Designing a Minibinder Against an Acidihalobacter Endonuclease Domain

The starting design is a helical minibinder of 78 residues, modelled against an endonuclease domain-containing protein from Acidihalobacter.

Target sequence: MSAALKKRFGSAVTLQYRGAVAGRRFVLDAAIVQALIAIEVDGWQHHGRFLSDFKRDREKDRALTLAGWRVLRFTAGEIRGDVQKCVQVIERALWMNR

Starting binder sequence: SKEERIKEEAKEAVIKIIKEHVKKGGSLESLLQKLNEIFIKEIEKAEKEKSKEKALFAYGMRLKSSAVFVLEVIEELQ

The binder's second helix lies along the target's F54, R58 and R62 and reaches R70 and M96. Its third helix meets the target's W44, while its fourth rests on the target's F74, K85 and V89. Every structure and outcome here is a computer prediction, and none has been checked by experiment. Each variant makes one swap in the parent sequence, the best design up to that point.

1. With E to A at position 75, affinity probably stays level with the parent sequence. The glutamate, on the binder's fourth helix, forms a salt bridge with the target's R92, whereas alanine has no lasting partner. That bridge seems dispensable, although contacts also change elsewhere, including a new bridge from the binder's E37 to the target's R62. The parent keeps E75.

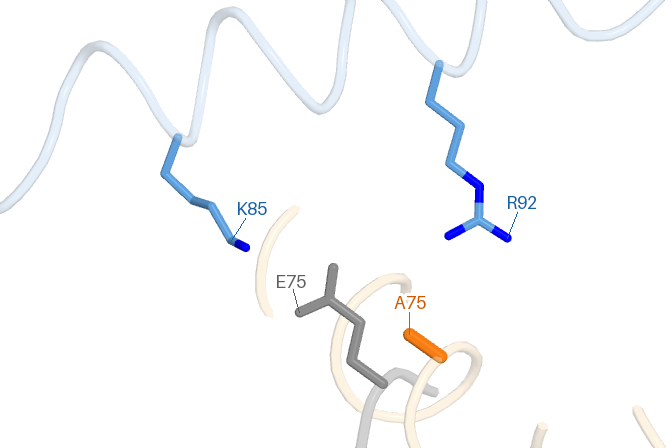
E to A at position 75 beside the target's K85 and R92, with the old side chain gray, the new one orange and target residues blue. The close-ups each come from a single predicted structure, whose polar contacts are dashed; the text follows the consensus of the predictions, so the two can differ.

2. In the variant with F to Y at position 39, the binder's predicted hold is about the same. The phenylalanine, on the second helix, rests against the target's F54. Tyrosine only grazes the target's F54, D57 and D61, so its added hydroxyl appears to gain nothing useful. F39 stays.

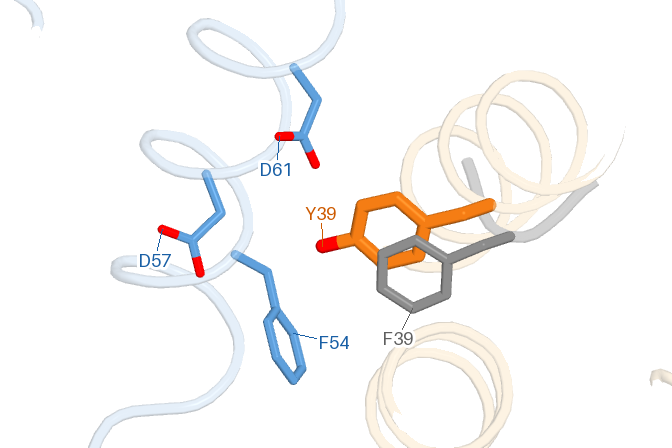
F to Y at position 39, with the target's F54, D57 and D61.

3. When S to Y at position 66 is introduced, the modelled complex is far weaker. This serine sits in the loop before the binder's fourth helix and hydrogen-bonds to the target's E78. With tyrosine, the binder cannot be placed reliably. A bulky ring may not fit where a small hydroxyl does, though no dependable structure confirms this. The swap is dropped.

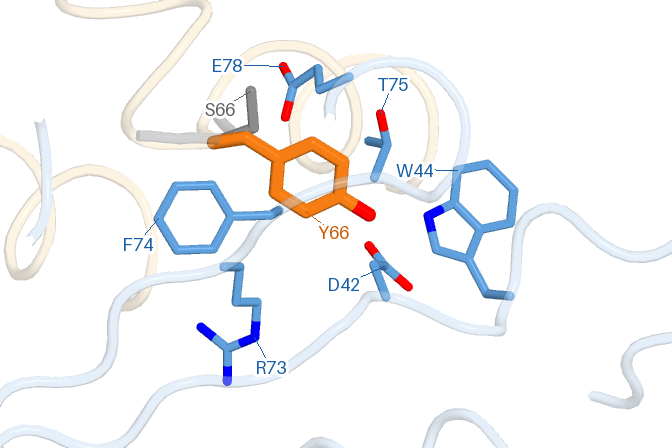
S to Y at position 66, laid onto the parent's pose, with the target's D42, W44, R73, F74, T75 and E78.

4. With V to A at position 68, predicted affinity holds steady. Valine, early in the binder's fourth helix, nestles among the target's F74, E78, K85 and C86, while alanine reaches only F74. The contacts do not explain why so much lost packing costs so little. V68 remains.

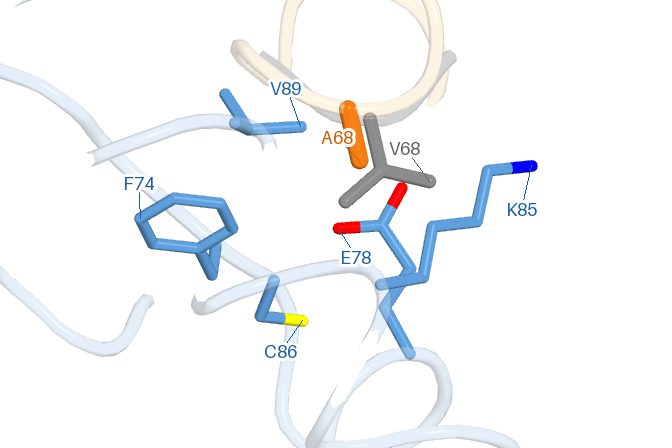
V to A at position 68 among the target's F74, E78, K85, C86 and V89.

5. The swap of E to A at position 72 is roughly neutral for computed affinity. This fourth-helix glutamate lies against the target's K85 and pairs with its charge, and alanine gives up both interactions. Exposed salt bridges often contribute little, because water competes for both partners, and that may apply here. The parent is unchanged.

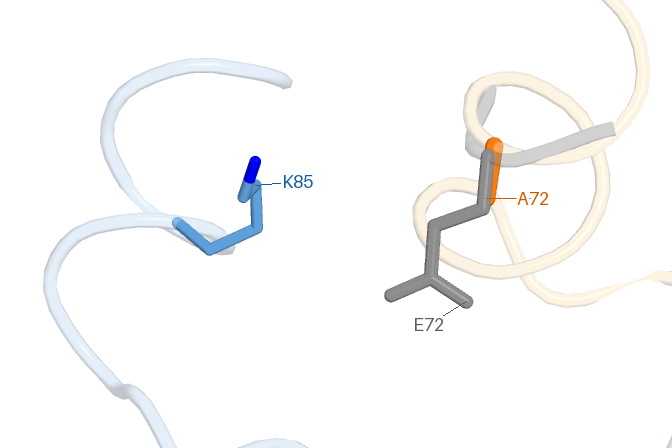
E to A at position 72, next to the target's K85.

6. With E to K at position 44, predicted binding appears diminished. The glutamate, on the binder's second helix, forms salt bridges with the target's R58 and R62. The lysine variant settles into no trustworthy arrangement. The likely reason is repulsion, since a positive side chain now stands where an acid faced arginines. E44 is kept.

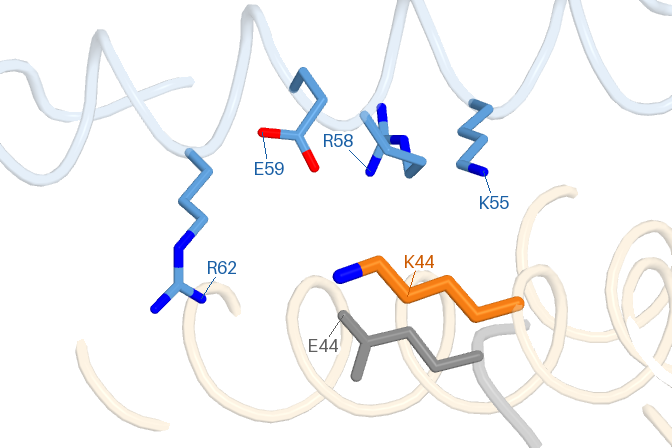
E to K at position 44, with the target's K55, R58, E59 and R62.

7. With I to Y at position 40, affinity probably rises far above that of the parent sequence. Isoleucine, on the second helix, touches the target's R58 and R62. Tyrosine spreads across the target's W44, D57, R58 and D61 and hydrogen-bonds to D61. A broad ring with a polar tip plausibly suits this mixed aromatic and charged surface. The whole binder also shifts: its E37 now bridges to the target's R58 and R62, while its E44 lets go of R62, so the gain may extend beyond the ring itself. This variant becomes the parent sequence.

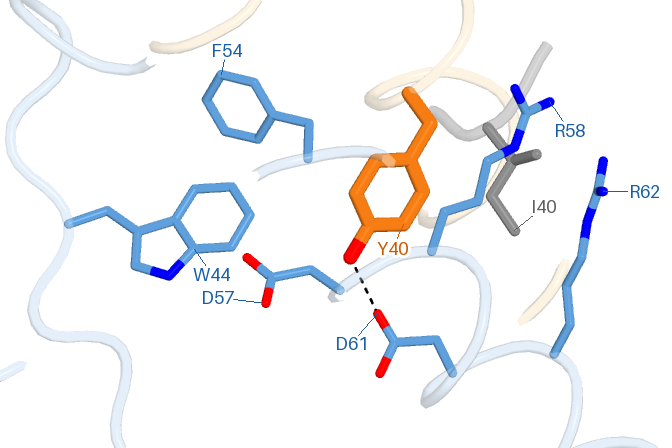
I to Y at position 40, with the target's W44, F54, D57, R58, D61 and R62.

8. In the variant with L to A at position 32, the computed hold on the target is essentially unchanged. The second-helix leucine only brushes the target's V71 and L72, and alanine makes no persistent contact. There seems to be little here to lose. L32 stays.

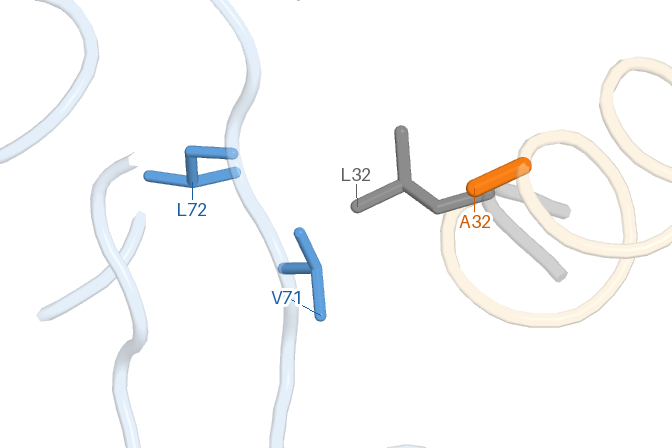
L to A at position 32, near the target's V71 and L72.

9. When E to D at position 72 is introduced, the predicted complex is tighter. Glutamate engages the target's K85, whereas the shorter aspartate forms salt bridges with both K85 and R92. The binder's S65 also gains a backbone hydrogen bond to the target's R73. Since alanine matched glutamate earlier, charge alone is an unlikely explanation, and the shorter side chain may simply sit better. D72 joins Y40 in the parent sequence.

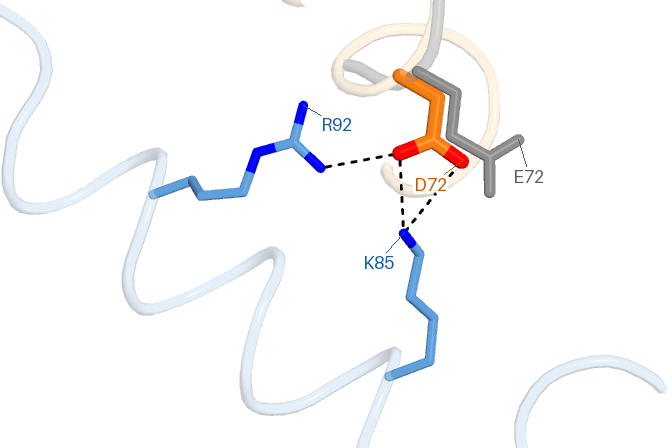
E to D at position 72, with the target's K85 and R92.

10. With Q to V at position 33, modelled affinity scarcely moves. The second-helix glutamine lies against the target's T65 and hydrogen-bonds to it, while valine cannot make that bond and hardly reaches T65. The binder's D72 also loses its bridge to the target's R92, and its S65 loses the bond to R73. These polar links therefore look inessential. Q33 is retained.

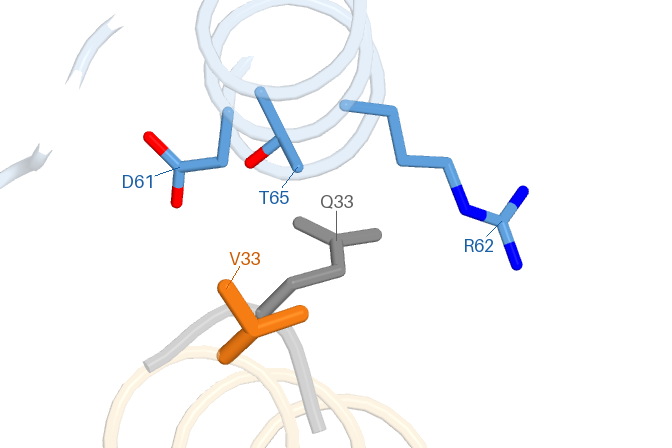
Q to V at position 33, with the target's D61, R62 and T65.

11. The swap of A to P at position 67 reduces predicted affinity. At the start of the binder's fourth helix, alanine touches the target's L72 and F74 and makes a backbone-to-backbone hydrogen bond with R73 in a target strand. Proline keeps the packing and adds the target's V89, but the bond disappears. Proline has no amide hydrogen to donate, which probably accounts for the loss, though the binder's Q33 and N36 also give up hydrogen bonds. A67 stays.

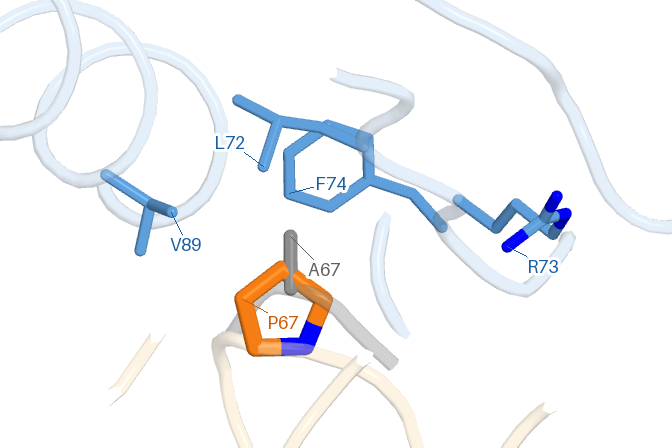
A to P at position 67, with the target's L72, R73, F74 and V89.

12. With D to S at position 72, computed binding appears weakened. Aspartate pairs with the target's K85 and R92, while serine holds neither. Losing these bridges may contribute, but the binder's Q33 also loses its bond to the target's T65, and its L71 slips off M96. The parent keeps D72.

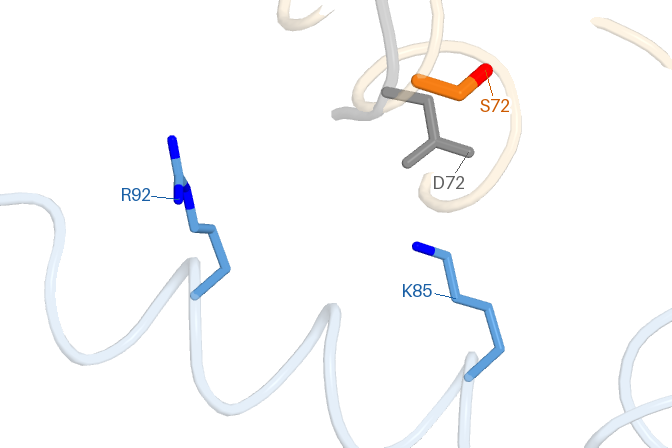
D to S at position 72, with the target's K85 and R92.

13. With N to E at position 36, affinity probably sinks below that of the parent sequence. The second-helix asparagine hydrogen-bonds to the target's R73. Glutamate makes a salt bridge there, but also brings its negative charge close to the target's D61. That repulsion may outweigh the new bridge, a reminder to consider every charged neighbour. N36 remains.

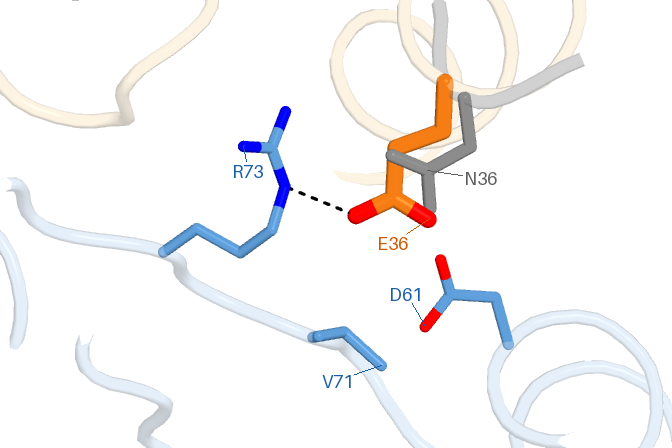
N to E at position 36, with the target's D61, V71 and R73.

14. In the variant with L to V at position 32, the binder's expected hold is much as before. Valine rests against the target's V71, which leucine merely skims. With leucine, alanine and valine all performing alike, this position seems to contribute little to the interface. The swap is not carried forward.

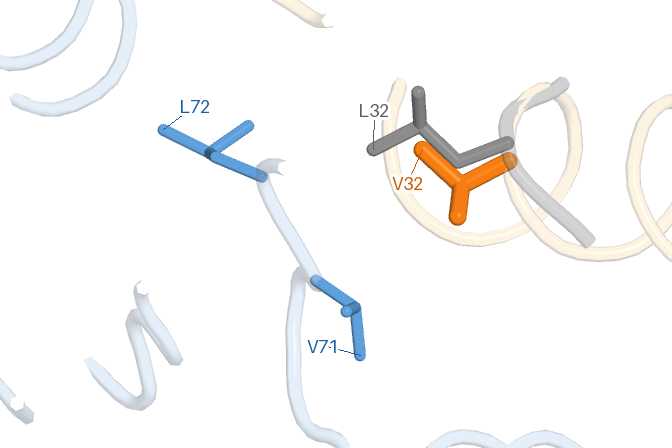
L to V at position 32, near the target's V71 and L72.

15. When E to F at position 29 is introduced, the modelled complex is tighter. This glutamate, early in the second helix, touches the target's R70, but its salt bridge there was lost when Y40 arrived. Phenylalanine keeps the contact and extends to the target's L72 and A93. Covering these nonpolar residues with a ring is the likely benefit, despite lost contacts elsewhere, such as the bond from the binder's N36 to the target's R73. F29 enters the parent sequence.

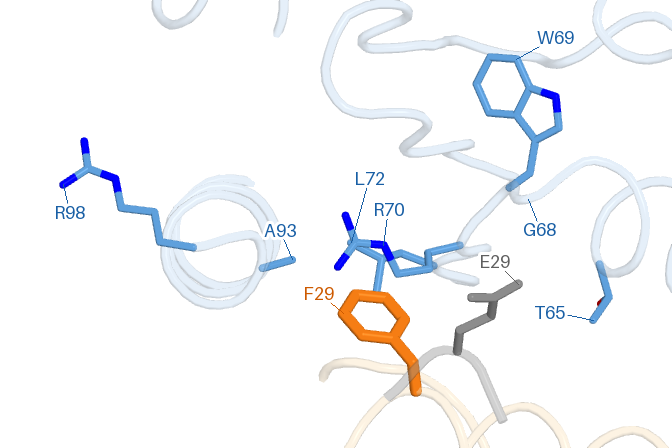
E to F at position 29, with target residues including R70, L72 and A93.

16. With F to W at position 39, predicted affinity holds level. In the current parent, phenylalanine leans on the target's W44, and tryptophan meets the target's F54 instead. Trading one aromatic partner for another seems an even exchange, consistent with the earlier tolerance of tyrosine. F39 is kept.

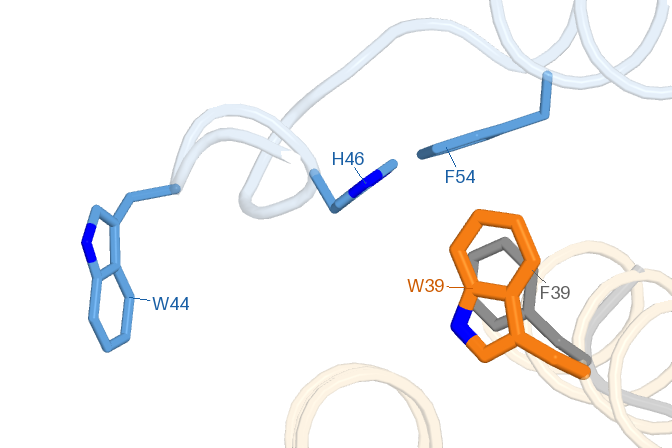
F to W at position 39, with the target's W44, H46 and F54.

17. The swap of D to T at position 72 is about neutral for predicted affinity. In this parent, aspartate bridges only to the target's K85, which threonine just grazes. An acid is thus not essential here. The contacts do not explain why threonine is tolerated when serine was not, although the parents differ. D72 stays.

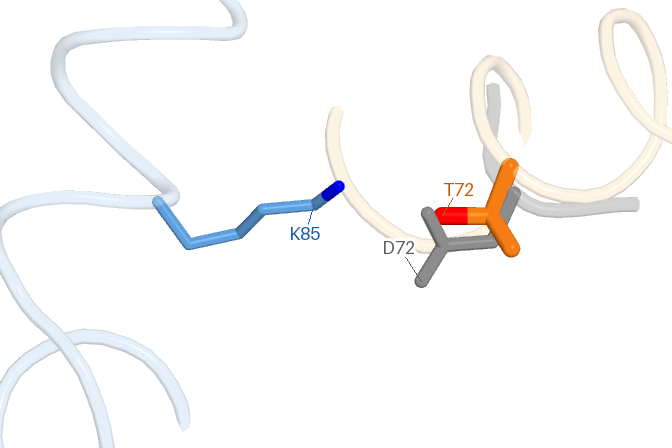
D to T at position 72, next to the target's K85.

The best design is variant 15, which carries I to Y at position 40, E to D at position 72 and E to F at position 29. It is predicted to bind far better than the starting design, and its interface is modelled with confidence.

Final binder sequence: SKEERIKEEAKEAVIKIIKEHVKKGGSLFSLLQKLNEIFYKEIEKAEKEKSKEKALFAYGMRLKSSAVFVLDVIEELQ

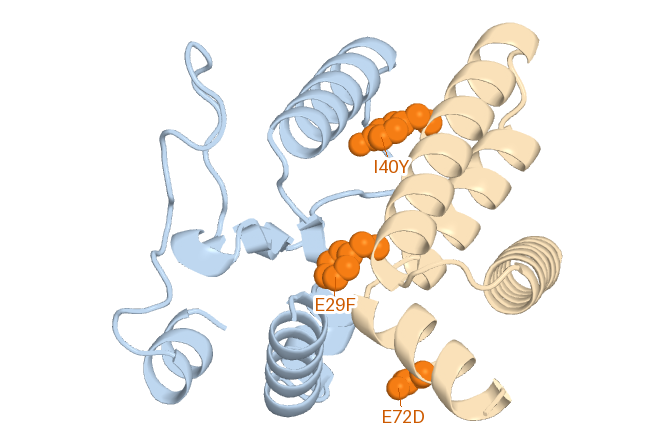
The final complex, with the target pale blue, the binder pale orange and the side chains that differ from the start as orange spheres.

The predictions favor aromatic side chains on the binder's second helix: tyrosine at 40, covering the target's D57 and R58 and bonding to D61, and phenylalanine at 29, over the target's R70, L72 and A93. They favor keeping a small polar serine at 66 beside the target's E78, alanine at 67 with its backbone free to bond to the target's R73, and glutamate at 44 facing the target's R58. At binder position 72 they prefer aspartate near the target's K85, though threonine does about as well in the final design.

Binder positions 32, 33, 39, 68 and 75 tolerate the swaps tried. The predictions argue against a bulky ring at 66, proline at 67, a positive charge at 44, serine at 72, and an acid at 36, where it would crowd the target's D61.